The target is a carboxymuconolactone decarboxylase family protein from Gammaproteobacteria, possibly a single domain of it: MSNYACVNYEHASDELRAIYDEVRDTMGDRELPNWLTYMGEMPHMVRSTWSLLKSILVEGHLSPLLQDLIMYTVAYHRTVPYCMALHASNLIRMTESLSFQDLEDIALGDSRGFIPPRYETATRIAATLAKSDCALSEKDFTALMNAGFDRTQALEITMLVSVSLFFNTYTFAANLPVDPEIQRLVKKSQGHRITHKS

The starting design is a 76-residue minibinder: MSDDEELRSFRSAEELLEFFRELKEEGKMTEEQARRILARFKEEYPDALKKLSIGDYFVYSEIDEVARGGGVYLSR

Predicted complex (target, then binder):
């Protein structure tokens, strides 16, 4: 149980509502997620965090599919229930052709060739970074270049892993509850897998 | 035939993605072309995207990356 409470839209200040509106407008018809509303007592933190996310997820050069595969992979190796559930739900909503088993296989490096080598390389490197506090090795950087990423995209992958770890720490330390609709979708599709891994 | 007329003649989302794959392999797809075609795909085939085979979905995603100005180089 979290020691914190969300600030719902109806109770939010005008400043916070404006930020909530921007997030929903930018992300489409998504509900306001718990990672956002549980920061709601600090509107300045919400603004700064959203600005960072928008820079990486919306203004970045990586596809939404690759972004969520990377973020799921990081959360998987860090064993963070909130982030695992959130990114798995995003991927399942994107396509009916990825199962929870596929996501686990990708995170473990066992895709068996059903994902492009470019995506396999990126998720493998994300897994490595999630498990260590080391700089990206020269071999891993070269692997990204050989997979067709340019230097800017390689930095973008690093920044995406970094923000993933930021949210892993936040959502885990704050014991954020998985959003009810996300939890229902994950349980319907995969049962209690994420619960067993936490 | 114009690009718009070519796109309107496709009979399915899968045929449109195969056209994209061919343009990509030939090094002919620009960021602007990718943006225009993806916008039309979303408008004309909104229900098809979720049901694409995983292979076709990855084709869509790589083209989406080109539309964002990403690092998959078509003409290297």
């Amino acid at each position: 149980m979290s020691n914190y409470a969300c600030v719902n839209y109806e109770h939010a200040s005008d400043e916070l509502r404006a930020i909530y509106d921007e997030v929903r407008d930018t992300m489409g018809d998504r509900e306001l997620p718990n990672w956002l509303t549980y920061m709601g007592e600090m509107p300045h933190m919400v603004r700064s965090t959203w600005s960072l996310l928008k820079s990486i997820l919306v203004e970045g050069h990586l596809s939404p599919l690759l972004q969520d595969l990377i973020m799921y992979t990081v959360a998987y190796h860090r064993t963070v229930p909130y982030c695992m559930a959130l990114h798995a739900s995003n991927l399942i909503r994107m396509t009916e052709s990825l199962s929870f088993q596929d996501l686990e296989d990708i995170a473990l490096g066992d895709s068996r060739g059903f994902i492009p080598p470019r995506y396999e390389t990126a998720t493998r490197i994300a897994a490595t970074l999630a498990k260590s506090d080391c700089a990206l090795s020269e071999k891993d950087f070269t692997a990204l270049m050989n997979a067709g990423f340019d230097r800017t995209q390689a930095l973008e992958i690093t920044m995406l892993v970094s923000v993933s770890l930021f949210f892993n720490t936040y959502t885990f330390a704050a014991n954020l509850p998985v959003d009810p609709e996300i939890q229902r979708l994950v349980k319907k599709s995969q049962g209690h897998r994420i619960t067993h891994k936490s | 035939m114009s690009d718009d007329e070519e796109l309107r003649s496709f009979r399915s989302a899968e045929e449109l993605l195969e056209f994209f794959r061919e343009l990509k392999e030939e090094g002919k797809m620009t960021e602007e072309q990718a943006r225009r075609i993806l916008a039309r795909f979303k408008e004309e085939y909104p229900d098809a995207l979720k049901k694409l085979s995983i292979g076709d979905y990855f084709v869509y995603s790589e083209i989406d990356e080109v539309a964002r100005g990403g690092g998959v180089y078509l003409s290297r």

All structures and effects on binding described here come from computation rather than experiment.

The binder meets the target through its fourth helix and the flanking loops. Binder Lys50 and Leu52, in the preceding loop, form backbone hydrogen bonds with target Glu96 and Ser97. On the helix, binder Phe58 rests on a hydrophobic patch of target Leu65, Ile115, Pro116 and Tyr119. Farther along, binder Glu65 pairs with target Arg118, and binder Arg68 reaches the target's backbone. Each variant is compared with the template, the best design so far.

## Variant 1: K50Y

K50Y, in the loop before helix 4, is predicted to improve binding. Lysine contacts only target Glu96. Tyrosine keeps the backbone hydrogen bond to that residue, lies along the target from Arg93 to Glu96, and adds a backbone hydrogen bond to target Thr95. Elsewhere, binder Lys51 meets target Glu96, and the backbone of binder Arg68 bonds to target His61. The flat ring probably covers this stretch better than a flexible lysine does. This variant becomes the template.

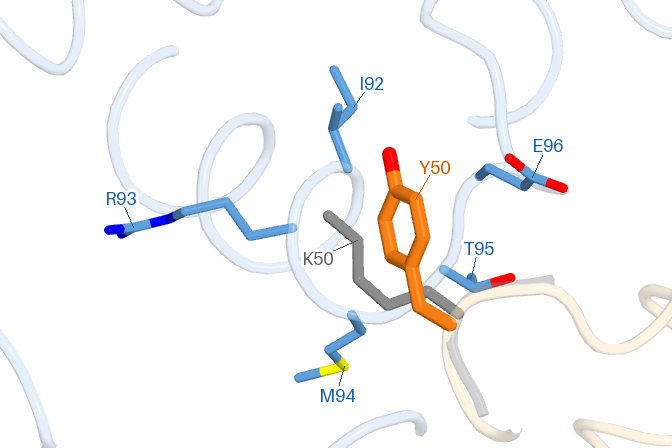
K50Y, with the old side chain in gray, the new one in orange, and target residues Ile92 to Glu96 in blue. These views use one predicted model apiece and draw its polar contacts as dashes; a bond that most other predictions lack is treated as absent in the text.

## Variant 2: L49F

The neighboring loop mutation L49F is predicted to be very harmful. Leucine and phenylalanine each only graze target Met94, so the ring adds nothing locally. Farther away, binder Glu65 trades its hydrogen bond to target Gln153 for contact with target Leu62 and Ser63. These shifts do not readily explain so large an effect. The template keeps Leu49.

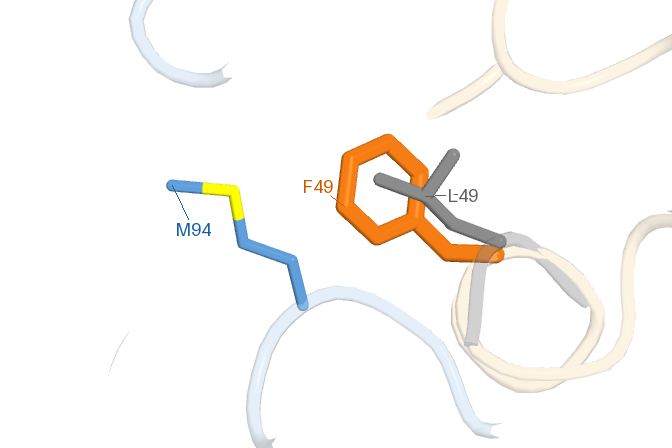
L49F beside target Met94.

## Variant 3: R68K

With R68K in helix 4, the design is expected to be a weaker binder. Arginine donates hydrogen bonds to the backbone of target Leu57 and Leu62 and rests against target His61 and Pro64. Lysine retains the links to target His61 and Leu62 but loses the others, and binder Glu65 changes hydrogen-bond partners. Since the charge is preserved, the likely difference is arginine's longer reach and broad guanidinium group, which can bridge separate carbonyls. Arg68 stays.

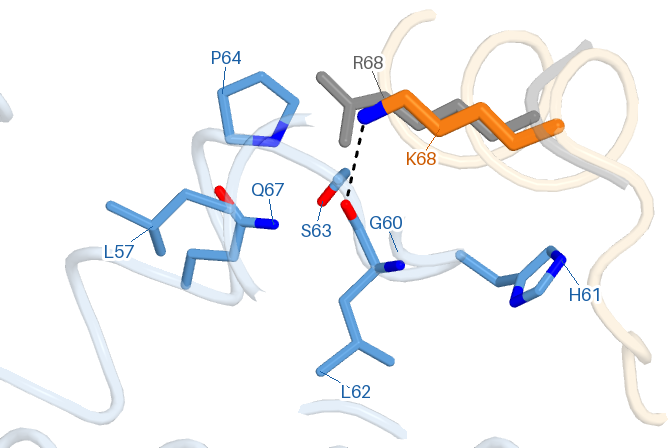
R68K with target Leu57, His61, Leu62 and Pro64.

## Variant 4: R68H

R68H, at the same position, is predicted to impair binding severely. No reliable binding arrangement emerges, so histidine's contacts cannot be described. It is shorter than arginine and mostly neutral, and plausibly cannot span the backbone of target Leu57 and Leu62. The template is unchanged.

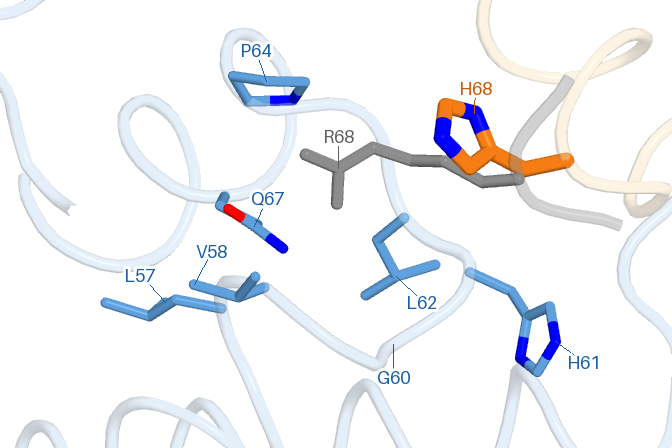
R68H near target Leu57, His61, Leu62 and Pro64.

## Variant 5: F58N

The helix 4 mutation F58N is expected to give a much weaker binder. Phenylalanine sits against target Leu65, Ile115, Pro116 and Tyr119, whereas the asparagine variant cannot be placed on the target with confidence. A small polar amide is probably a poor match for this broad, oily surface: it covers less and is costly to remove from water. The binder keeps Phe58.

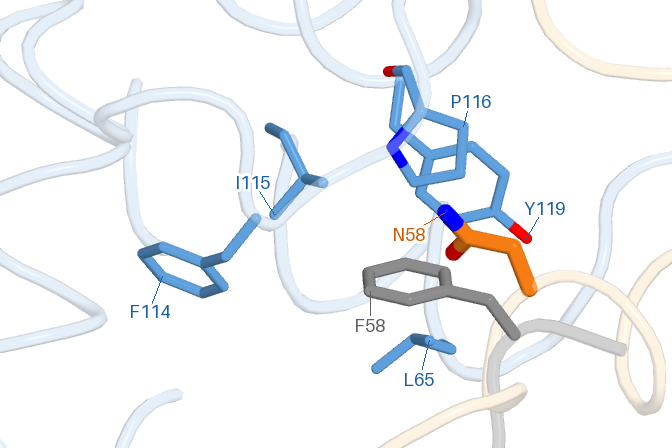
F58N overlaid on the template's pose, with target Leu65, Ile115, Pro116 and Tyr119.

## Variant 6: Y50I

Back in the loop, Y50I is predicted to be very harmful. Tyrosine lies along target Arg93 to Glu96, but with isoleucine the geometry of the complex is uncertain. Hydrophobicity alone seems insufficient here. A short side chain that branches next to the backbone may neither cover this surface nor suit the loop's shape. Tyr50 stays.

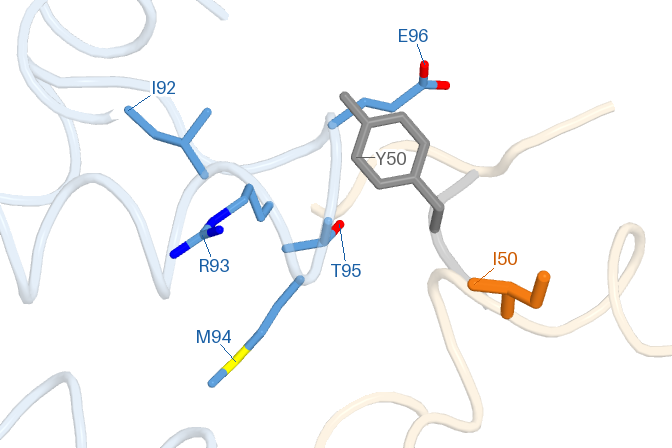
Y50I superimposed on the template's pose beside target Ile92 to Glu96.

## Variant 7: R35E

R35E, in helix 3, is predicted to impair binding greatly. Binder Arg35 has no consistent contact with the target, and the variant yields no dependable complex, so contacts do not explain the result. Reversing the charge might disturb the binder's own fold or its longer-range electrostatics with the target. The mutation is dropped.

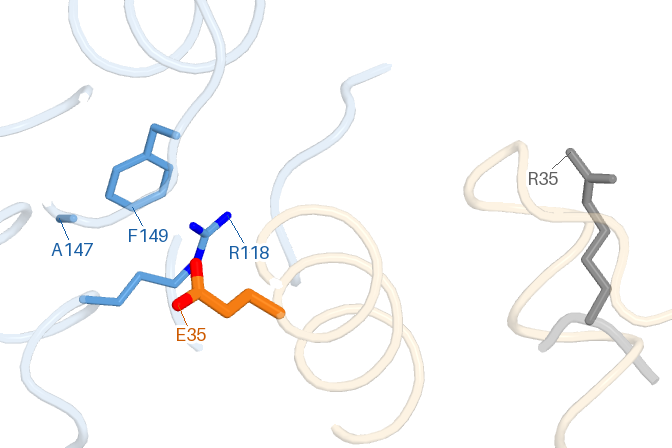
R35E placed in the template's pose, with target Arg118, Ala147 and Phe149.

## Variant 8: R68E

A design carrying R68E in helix 4 is expected to be a far weaker binder. Its placement on the target is unresolved, but the template suggests a reason. Arginine donates hydrogen bonds to the backbone of target Leu57 and Leu62, whereas a carboxylate cannot donate and would tend to repel carbonyl oxygens. Together with the lysine and histidine results, this points to a need for a long, positively charged donor. Arg68 is retained.

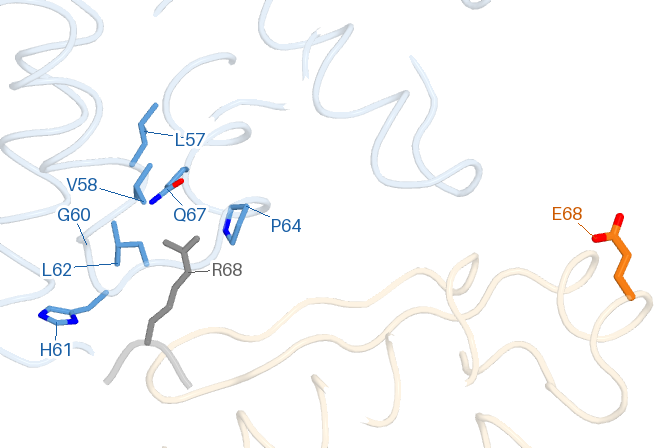
R68E overlaid on the template's pose near target Leu57, His61, Leu62 and Pro64.

## Variant 9: Y50W

The loop mutation Y50W is predicted to impair binding. Tryptophan preserves tyrosine's contacts, extends to target Ile92 and adds a hydrogen bond to target Glu96, so the contacts alone do not account for the decline. The larger ring may fit with some strain. Touching more of the target does not guarantee a better prediction, and the template keeps Tyr50.

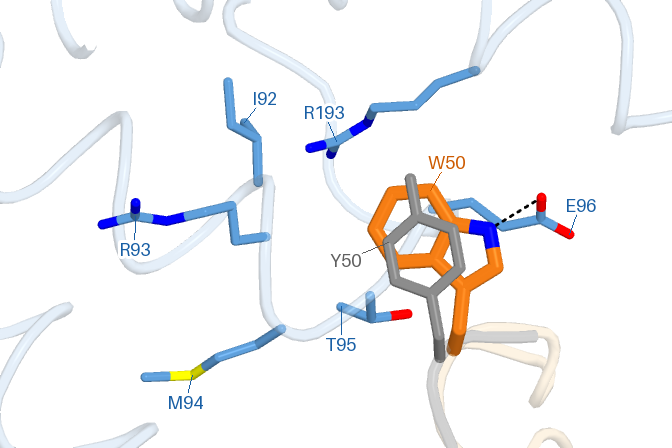
Y50W with target Ile92 to Glu96 and Arg193.

## Variant 10: D64E

In helix 4, D64E is predicted to be helpful. Aspartate scarcely reaches target Pro64, while glutamate, longer by a methylene group, settles against it. The gain probably comes from added packing with the charge preserved, and it occurs even though binder Tyr50 loses its backbone hydrogen bond to target Thr95. The template now carries K50Y and D64E.

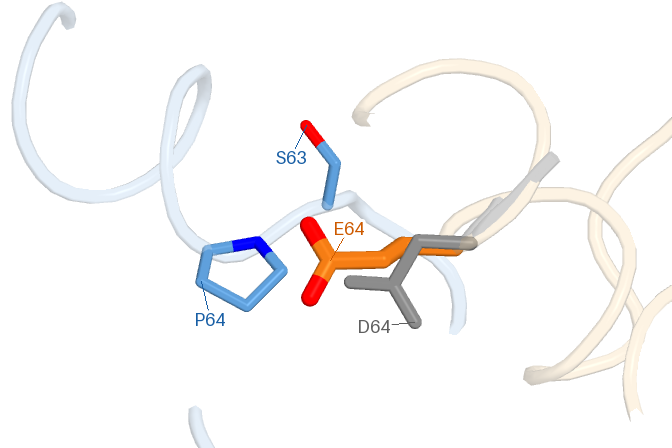
D64E beside target Ser63 and Pro64.

## Variant 11: I54L

I54L, early in helix 4, is predicted to be harmless but brings no clear gain. Either isomer contacts target Ser97 and Leu98, and leucine exchanges target His196 for Phe114. This looks like an even trade between similar hydrophobic side chains. The template keeps Ile54.

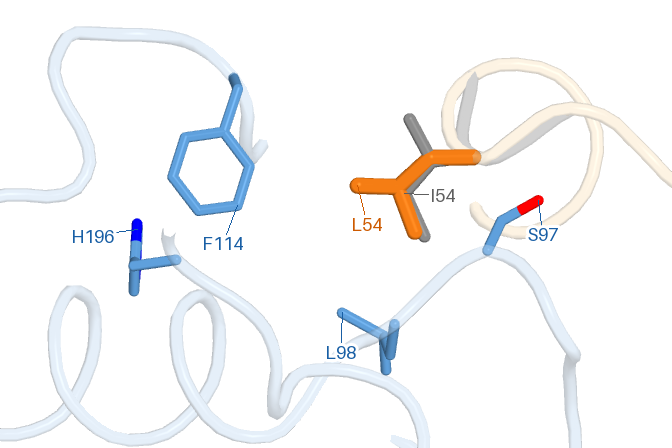
I54L among target Ser97, Leu98, Phe114 and His196.

## Variant 12: Y57I

One helical turn along, Y57I is expected to make a stronger binder. Tyrosine contacts target Leu65, Met94 and Thr95, and of these isoleucine keeps only Thr95. The surrounding interface also shifts: binder Ser61 gains hydrogen bonds to target Ser63 and Tyr119, and binder Tyr50 bonds to target Arg193 while leaving target Met94. Binder Gly71 loses its backbone hydrogen bond to target Gln153.

Removing the bulky ring may let the helix seat better, so that the benefit arises at neighboring positions. Y57I joins K50Y and D64E in the template.

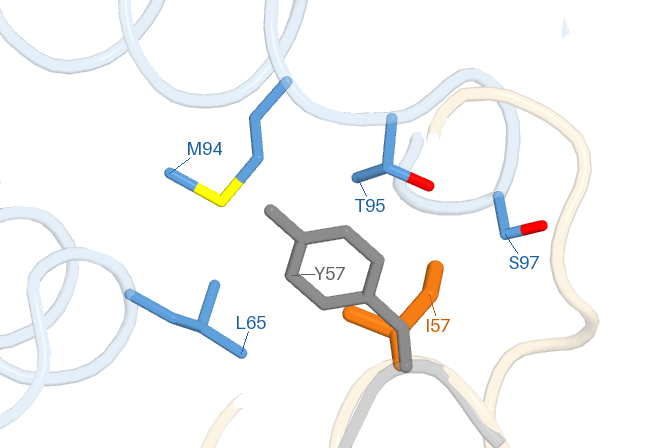
Y57I with target Leu65, Met94, Thr95 and Ser97.

## Variant 13: E62A

E62A, also in helix 4, is predicted to be very harmful. Glutamate and alanine alike make only glancing contact with target Tyr119. The hydrogen bond from binder Tyr50 to target Arg193 disappears, but the local contacts leave the size of the effect unexplained. The negative charge may contribute at a distance. The binder keeps Glu62.

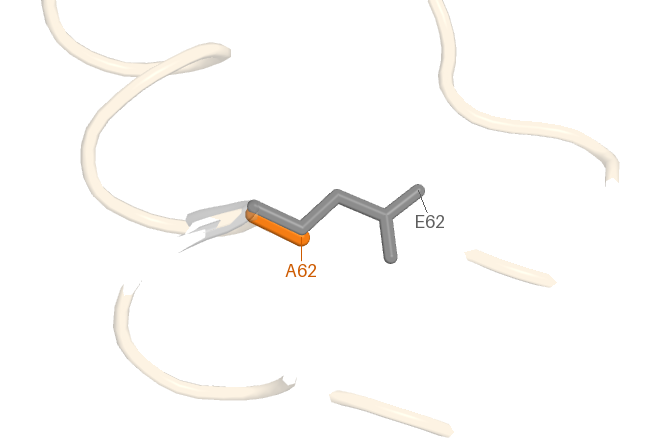
E62A, with no target residue close enough to be drawn.

## Variant 14: I54L

On the template that now includes Y57I, I54L leaves predicted binding about the same. Here isoleucine contacts target Leu98 and His196, and leucine adds target Ser97 and Phe114. The position appears to accept either shape in either background, with no evident reward for the added contact. Ile54 remains.

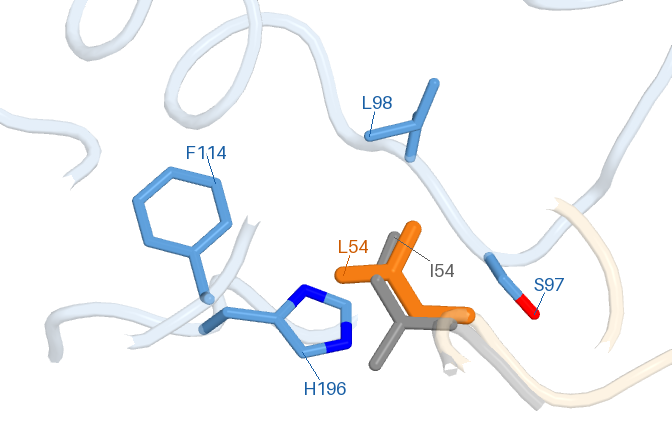
I54L in the later template, with target Ser97, Leu98, Phe114 and His196.

## Variant 15: E64L

The helix 4 variant E64L is expected to be a weaker binder. Leucine rests against target Pro64 as glutamate does, but hydrogen bonds are lost between binder Tyr50 and target Arg193, and between binder Glu65 and target Gln153. Binder Glu65 instead meets target Leu62 and Ser63. Aspartate offers charge and leucine offers packing, so glutamate may do best because it supplies both. The template keeps Glu64.

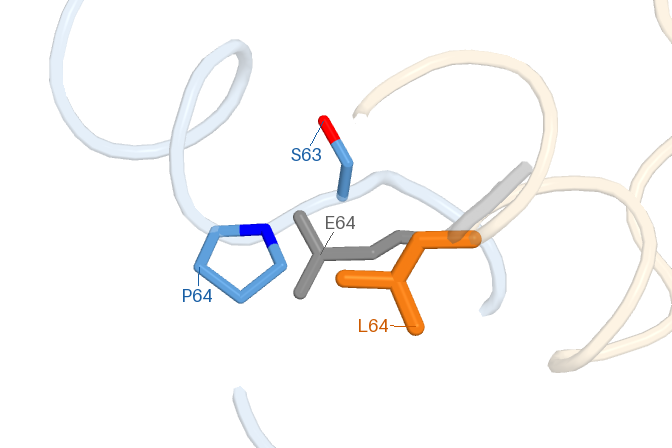
E64L next to target Ser63 and Pro64.

## Variant 16: F58V

F58V, in helix 4, is predicted to impair binding sharply. In this template, phenylalanine spans target Leu65, Leu69, Ile115, Pro116 and Tyr119, of which valine reaches only Pro116. Binder Tyr50 also loses packing against target Thr95 and Glu96 and its bond to target Arg193, and new contacts elsewhere do not compensate. Read alongside F58N, this suggests that the patch needs a side chain that is large as well as nonpolar. Phe58 stays.

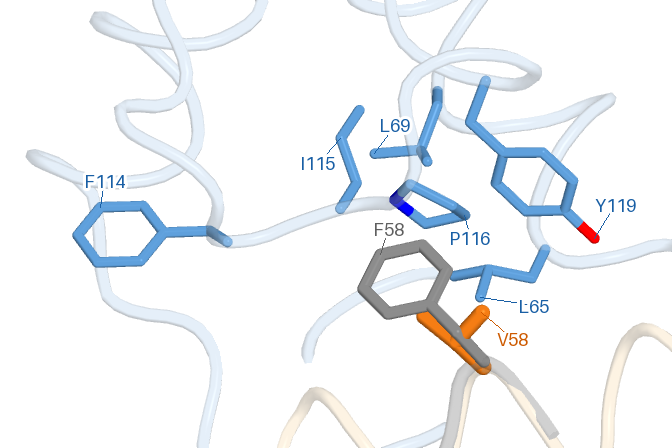
F58V with target Leu65, Leu69, Ile115, Pro116 and Tyr119.

## Variant 17: E65M

E65M, farther along helix 4, is predicted to be roughly neutral. Glutamate's salt bridge to target Arg118 and hydrogen bond to target Gln153 give way to methionine's contact with target Leu62. Meanwhile, binder Glu62 takes over the salt bridge and bonds to target Tyr119, against which binder Ser61 now also packs. This compensation probably explains the tolerance. The mutation is not carried forward.

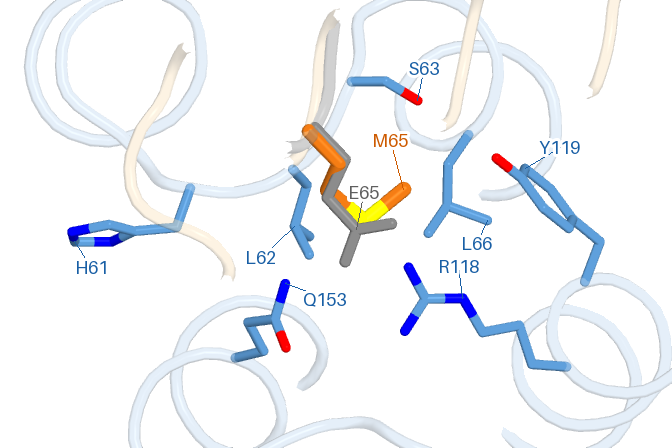
E65M with target Leu62, Arg118, Tyr119 and Gln153.

## The best design and what the target favors

The best design combines K50Y, Y57I and D64E. It has a confidently modelled interface and is expected to be a much stronger binder than the starting design.

Its sequence is: MSDDEELRSFRSAEELLEFFRELKEEGKMTEEQARRILARFKEEYPDALYKLSIGDIFVYSEIEEVARGGGVYLSR

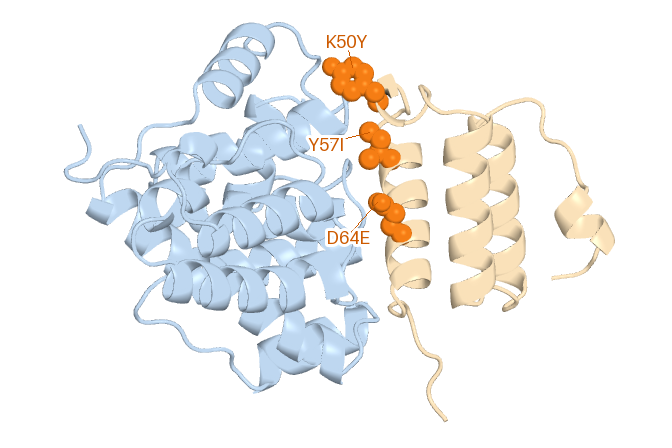
The whole final complex, with the target in pale blue, the binder in pale orange, and the side chains from K50Y, Y57I and D64E as orange spheres.

The predictions favor an interface anchored by binder positions 50, 58 and 68. At 50, tyrosine does best along target Arg93 to Glu96, ahead of lysine and tryptophan and far ahead of isoleucine. At 58, phenylalanine's large nonpolar ring suits the patch around target Leu65 and Pro116. At 68, arginine bridges the backbone of target Leu57 and Leu62, and even lysine falls short.

Between these anchors, the predictions prefer isoleucine to tyrosine at binder position 57, and glutamate to aspartate or leucine at 64. Binder position 54 accepts isoleucine or leucine, and 65 accepts glutamate or methionine, perhaps because binder Glu62 can also pair with target Arg118.

The changes to avoid, by these predictions, are shrinking binder Phe58, replacing binder Arg68 and removing the ring at binder position 50. Residues with little direct contact also call for care, since L49F, R35E and E62A are each predicted to weaken binding greatly.